The binder covers a stretch of helical surface on a DUF2935 domain-containing protein from Eubacteriales, where hydrophobic side chains lie among charged and polar ones. It is a nanobody, numbered sequentially along its chain rather than by an antibody scheme. All structures and binding outcomes here are computed predictions, not measurements.

Target sequence: MYCYTYLPSLECGLRELILWSEISSQHPVFFINVAQCLNLNLTPQIVADLNRMKNCFNSINNEARPLLSLLTYQNHIDYSLAHSTSQLMQQFLHYDQELLAFIQHLKAYGQNQPVWQTLVSHIENEQIYMYRLISTLREQIFQSQQPPNMMPPKPP

Starting binder: QVQLVESGGGLVQAGGSLRLSCAASGFTSSNNSPHWYRQAPGKEREWVAAIYTFFTREHYADSVKGRFTISRDNAKNTVYLQMNSLKPEDTAVYYCNVLSIDPSNDIYHYWGQGTQVTVSA

Modelled complex:
Amino acid sequence: MYCYTYLPSLECGLRELILWSEISSQHPVFFINVAQCLNLNLTPQIVADLNRMKNCFNSINNEARPLLSLLTYQNHIDYSLAHSTSQLMQQFLHYDQELLAFIQHLKAYGQNQPVWQTLVSHIENEQIYMYRLISTLREQIFQSQQPPNMMPPKPP
Amino acid sequence: QVQLVESGGGLVQAGGSLRLSCAASGFTSSNNSPHWYRQAPGKEREWVAAIYTFFTREHYADSVKGRFTISRDNAKNTVYLQMNSLKPEDTAVYYCNVLSIDPSNDIYHYWGQGTQVTVSA
């Protein structure tokens, strides 16, 4: 579901956050599994760091799902739900930036392995896209909370 | 605007030491994970070291492990690369790099101008 039509909705923002936090939690697993298949020797420290990042994105997903359930069950929006969603989005943006920095380290592994370099670059581009998307949705939620003159967001 | 200024390079004999500095300014947040890269003449830029705030702190390229140490001083917003037991193979221009977010929510990699390190035999 993509929320850049007429007006952004809190529900649409939560659904995107749930989707992309799940995908982001899978990316560290892809790195670990593909490196193993390619016989790239990721150190135990790198594997542990990747698992920590997986858990960070899983935590956001686990916190976002109850908010969506409460929103759809109550069938109304209040400012407390919007605030909680905005805080989770900020947390996502923080972990996304940390992962993007760590991906630079991962590129040093398998420099002569085109499958590895393609995977790492693809995931990097997806995390950049997610950053822009979640940033835009978070700003739109703030605008929905305050009834000012709405400006369309820039497309990704 | 983000600015990175490297310093501390110079000429040193093999086995010697140098300490590089990267002074950073213009960040809208303190969230960064500085990296050091180097580029020898006629070669591609290669990653050397990084220090993270969220992940395990310090990571090094195999070619420099045990000889180089990355550290940071958050009060001065400065990152250091202590280089010991220098070899002629370490001769390169050294660059620092950070990932930053500008006010329009764009993600950029920022590079300093570089500092020359020359290790004579």

The first round tries F55V in CDR2 with S100R in CDR3, and predicted binding drops sharply. Binder F55 lies against target D49, M53, E98, L99 and F102, while binder S100 has no stable partner. The variant cannot be placed reliably on the target, so lost packing from the smaller valine is only a possible cause.

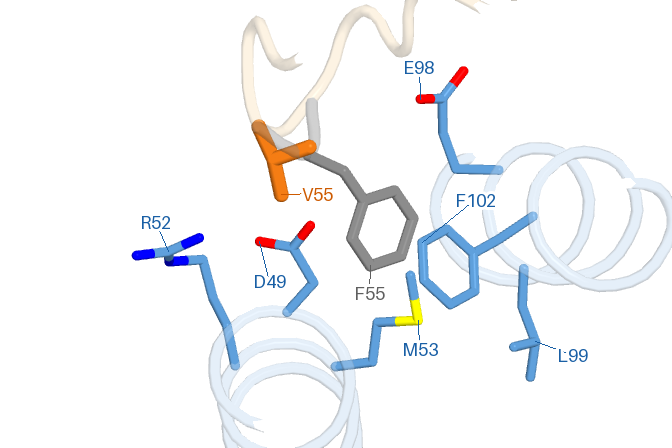
F55V beside target M53, E98 and F102, with the old side chain gray, the new one orange and target residues blue. In every panel, a dashed line is a polar contact in that particular model; a bond that most other predictions lack is treated as absent in the text.

S33T with S100Y is predicted to be weaker than the starting design. In CDR1, T33 rests on target A101, which serine only grazed, but binder H35 loses target Q104. Tyrosine at binder position 100 finds no lasting contact, so its bulk appears to add nothing to the interface.

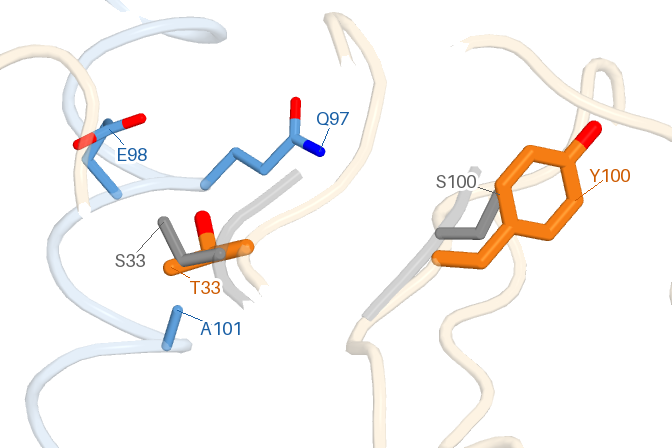
S33T and S100Y, with target Q97, E98 and A101.

The variant carrying F55D and H109R is modelled to bind far less strongly than the start. No trustworthy pose emerges. Aspartate would put a negative charge near target D49 and E98, a likely mismatch, though replacing binder H109, which touched target Q104, may also contribute.

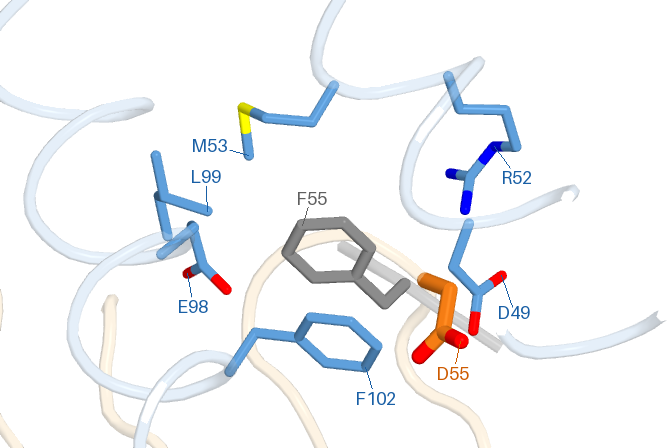
F55D laid onto the earlier pose, near target D49, M53 and E98.

With Y52P, T53E and E58D, the binder is expected to bind much less readily, and its placement is uncertain. Originally, binder Y52 covers target A101 and F102, binder T53 hydrogen-bonds to target E98, and binder E58 skims target Q45. Proline may distort CDR2, and the new glutamate may repel target E98.

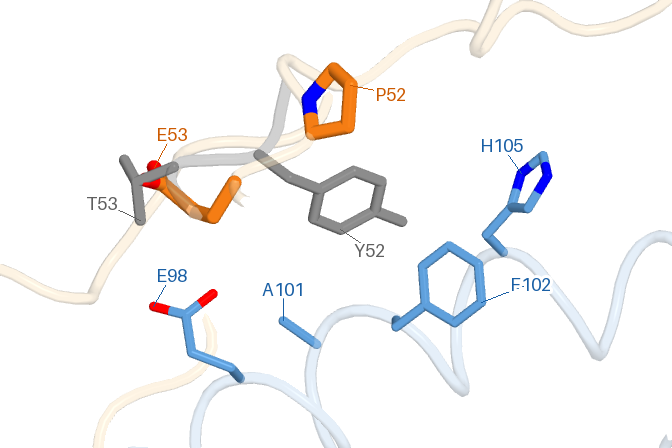
Y52P and T53E laid onto the earlier pose, with target E98, A101 and F102.

The next round tries F55L, N105G and I107V, and predicted binding rises. Binder L55 keeps all of phenylalanine's partners except target L99, binder V107 still meets target I128, and binder G105 stays peripheral. Binder Y52, L99 and I101 each gain packing while H35 and H59 lose some, suggesting a small resettling of the interface. All three replacements carry forward as the best design so far.

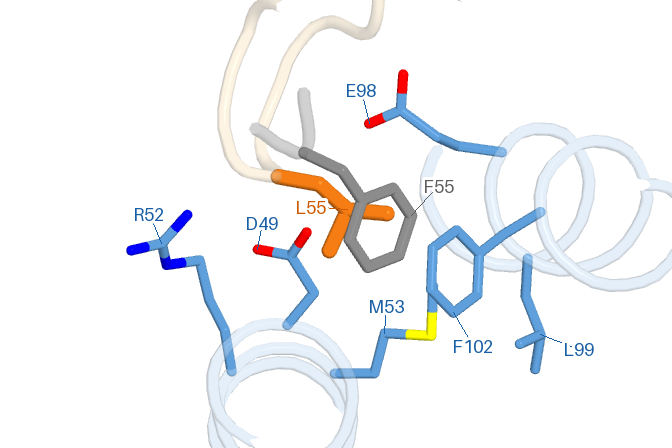
F55L among target D49, M53, E98 and F102.

F54L with L55V, against the best design so far, is computed to be weaker. Binder position 54 keeps target H94, Y95 and E98 but loses M53 and C56, and binder V55 no longer reaches target F102. The smaller pair probably fills this patch less completely.

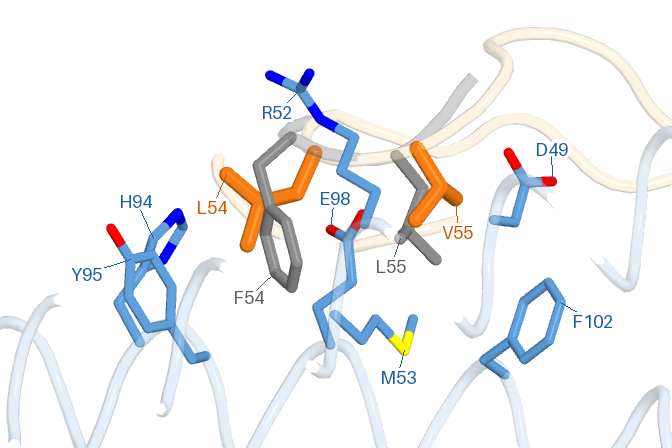
F54L and L55V, with target M53, H94, Y95 and F102.

The T53V, T56R and I101E variant binds less strongly in the model. Binder V53 lacks the hydroxyl that bonded to target E98, and binder R56 gives up threonine's hydrogen bonds to target D49 and R52. Binder E101 bonds to target Y131 but loses isoleucine's packing against target Q97, L100 and I128. Any of these losses could matter.

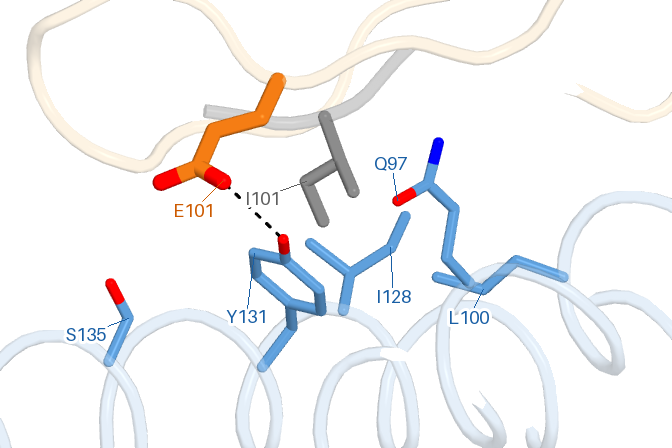
I101E near target Q97, L100, I128 and Y131.

Given Y52L and V107A, the binder is predicted to engage the target far less readily. Binder L52 loses target A101, and binder A107 hardly reaches target I128. Binder L55 also lets go of target F102, so trimming these two side chains seems to disturb packing beyond their own sites.

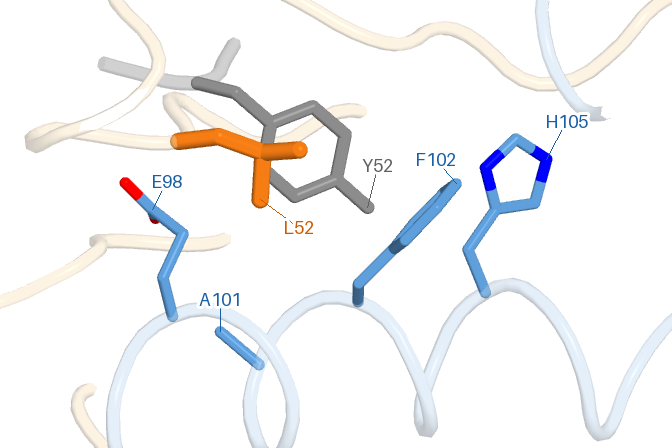
Y52L beside target E98, A101 and F102.

S33N, L55F and S104V are tried together, and modelled binding drops. Binder N33 trades a hydrogen bond to target E98 for contact with target A101, and the restored F55 misses the target E98 and F102 contacts that leucine made. A new backbone bond from binder V104 to target R132 apparently does not compensate.

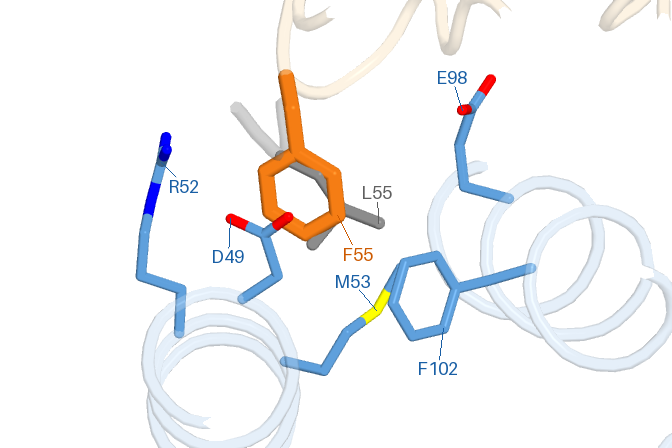
L55F with target D49, M53, E98 and F102.

I101G with G105A is predicted to be weaker than the best design so far. Binder I101 spans target Q97, L100, I128 and Y131, whereas glycine offers only a backbone bond to Y131. Binder A105 makes no consistent contact. Lost hydrophobic surface and altered CDR3 flexibility are both plausible causes.

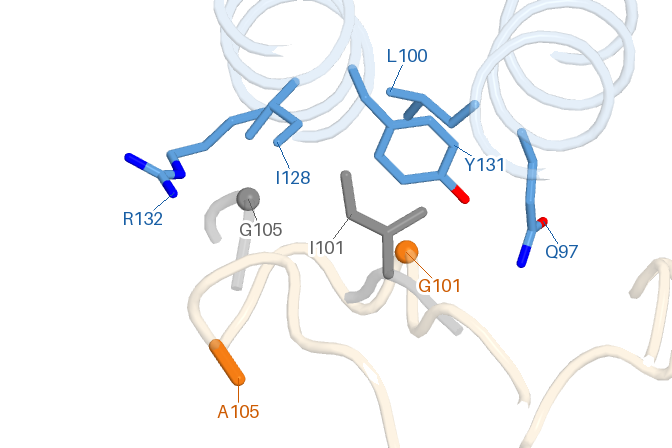
I101G and G105A, with target L100, I128, Y131 and R132.

The variant with T53S, L99R and D102G is expected to bind far less strongly, and has no dependable pose. Arginine puts a long, charged side chain where binder L99 sat against target L100 and Q104, which may fit poorly. Its effect cannot be separated from changes to binder T53, bonded to target E98, and binder D102, which brushed target Y131.

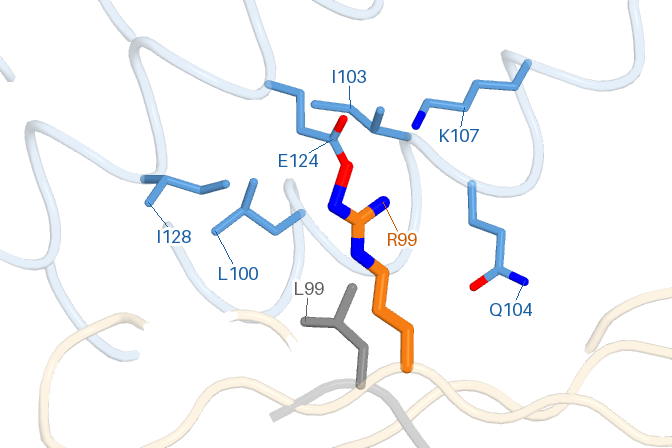
Binder L99R near target L100, Q104, E124 and I128.

With T56R and R57S, the binder now binds more readily, per the model, and both replacements are kept. Binder R56 loses threonine's hydrogen bonds and only grazes target R52, but binder S57 bonds to target D49 from a previously idle position. Binder L55 adds a backbone bond to target R52, and binder H59 reaches target I46. Since T56R also appeared in a weaker variant, its value may depend on a neighbour taking over the D49 bond.

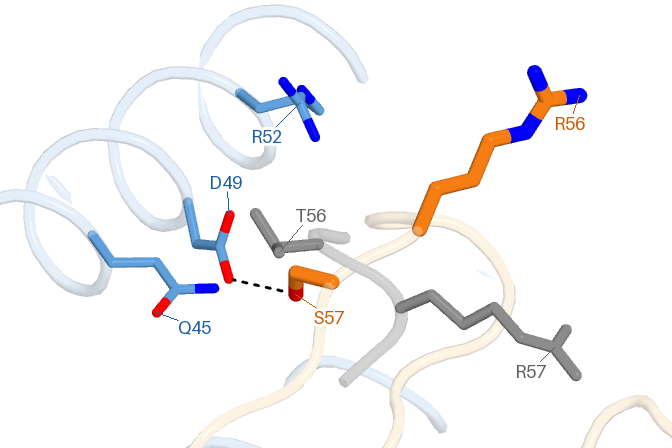
T56R and R57S beside target Q45, D49 and R52.

The following round tries Y52F, P103D and S104E, and computed binding falls. Binder F52 retains tyrosine's packing on target E98, A101 and F102. Binder D103 meets target S135, while binder E104, like serine, only skims target R132. These contacts do not explain the decline.

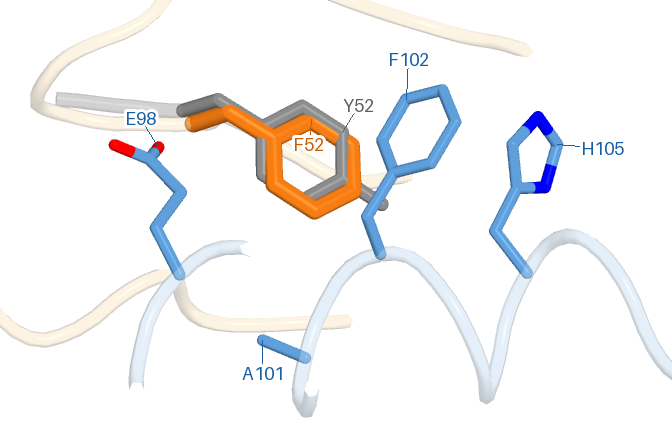
Y52F with target E98, A101, F102 and H105.

L55E, R56K and L99H together are predicted to be far weaker than the best design so far. Binder E55 forms a salt bridge with target R52 but leaves target D49, M53 and F102, and binder K56 holds nothing steadily. Binder H99 keeps leucine's partners and adds target A101. The likeliest cost is exchanging hydrophobic packing at position 55 for a charge.

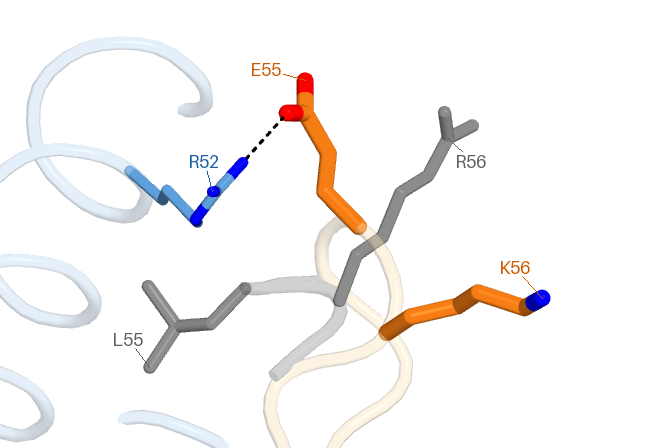
L55E and R56K near target R52, with the old binder laid onto the new pose.

The F54H, I101S and P103K variant is modelled to bind less strongly. Binder H54 preserves the contacts with target H94, Y95 and E98, and binder K103 stays at the rim. Binder S101 holds only target Y131, and neither it nor binder V107 now rests on target I128, which may account for the loss.

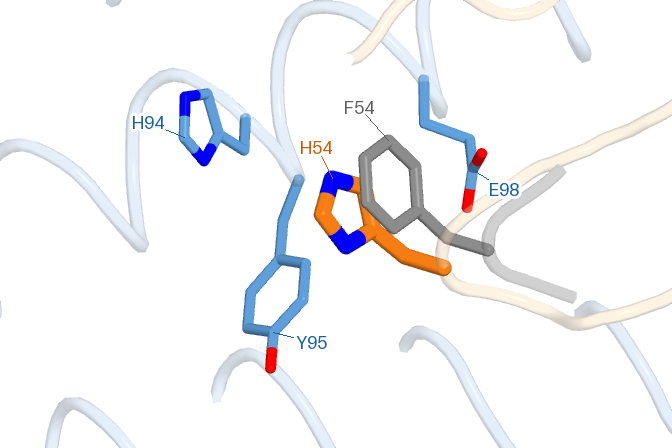
F54H against target H94, Y95 and E98.

With F54I, L99V and H109Y, the binder is expected to bind more readily, and all three carry forward. Binder I54 keeps phenylalanine's contacts. Binder V99 stays on target L100, exchanges target Q104 for A101, and gains a backbone bond to target Q97. Binder Y109 retains target Q104, extends to target I128 and hydrogen-bonds to target E124. These gains may offset the retreat of binder I101, which keeps only target Y131.

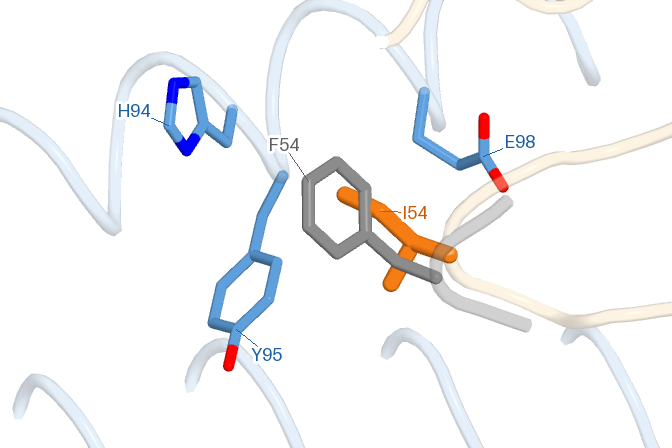
F54I against target H94, Y95 and E98.

N97D, G105P and D106N are tried next, and predicted binding drops steeply. Neutral N106 loses the binder's salt bridge to target R132. Earlier designs manage without that bridge, so strain from proline or the new charge at binder position 97, which has no steady target partner, may also matter.

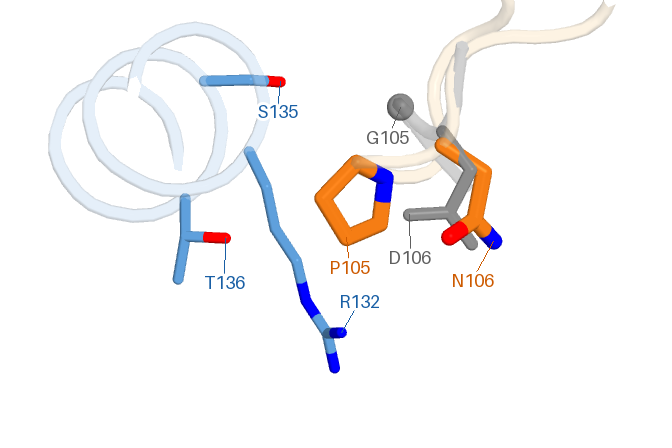
G105P and D106N, with target R132, S135 and T136.

The best design overall carries F54I, F55L, T56R, R57S, L99V, N105G, I107V and H109Y. It is predicted to bind far better than the start, with a confidently modelled interface.

Final binder: QVQLVESGGGLVQAGGSLRLSCAASGFTSSNNSPHWYRQAPGKEREWVAAIYTILRSEHYADSVKGRFTISRDNAKNTVYLQMNSLKPEDTAVYYCNVVSIDPSGDVYYYWGQGTQVTVSA

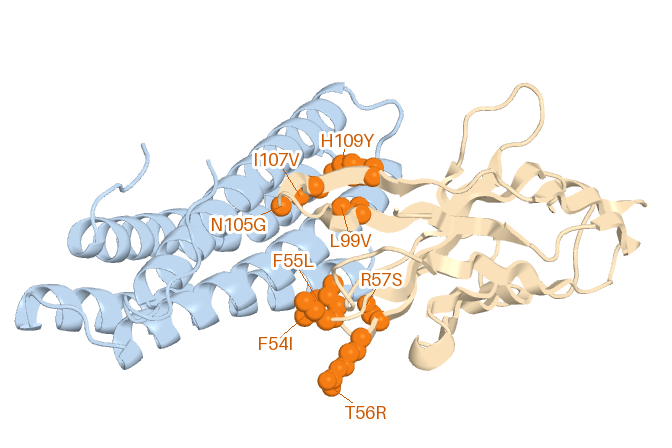
The final complex, with the target pale blue, the binder pale orange and side chains that differ from the start as orange spheres.

The predictions favor a binder whose CDR2 lays uncharged, largely hydrophobic side chains around target E98: tyrosine at 52 over target A101 and F102, isoleucine at 54 against target H94 and Y95, and leucine at 55 reaching target M53 and F102. Polar groups complete the patch, with binder S33 and the CDR2 backbone bonding to target E98, and binder S57 and H59 to target D49. Binder H35 and W47 cover target H105 alongside.

In CDR3, they favor aliphatic residues at 99, 101 and 107 across target L100, I128 and Y131, tyrosine at 109 reaching target E124, and aspartate at 106 facing target R132. They disfavor designs with an acid or valine at binder position 55, a substitute for Y52, arginine at 99, a tiny or polar residue at 101, or proline at 105. Because every round changes several residues, these preferences are inferred from combinations, and none is established alone.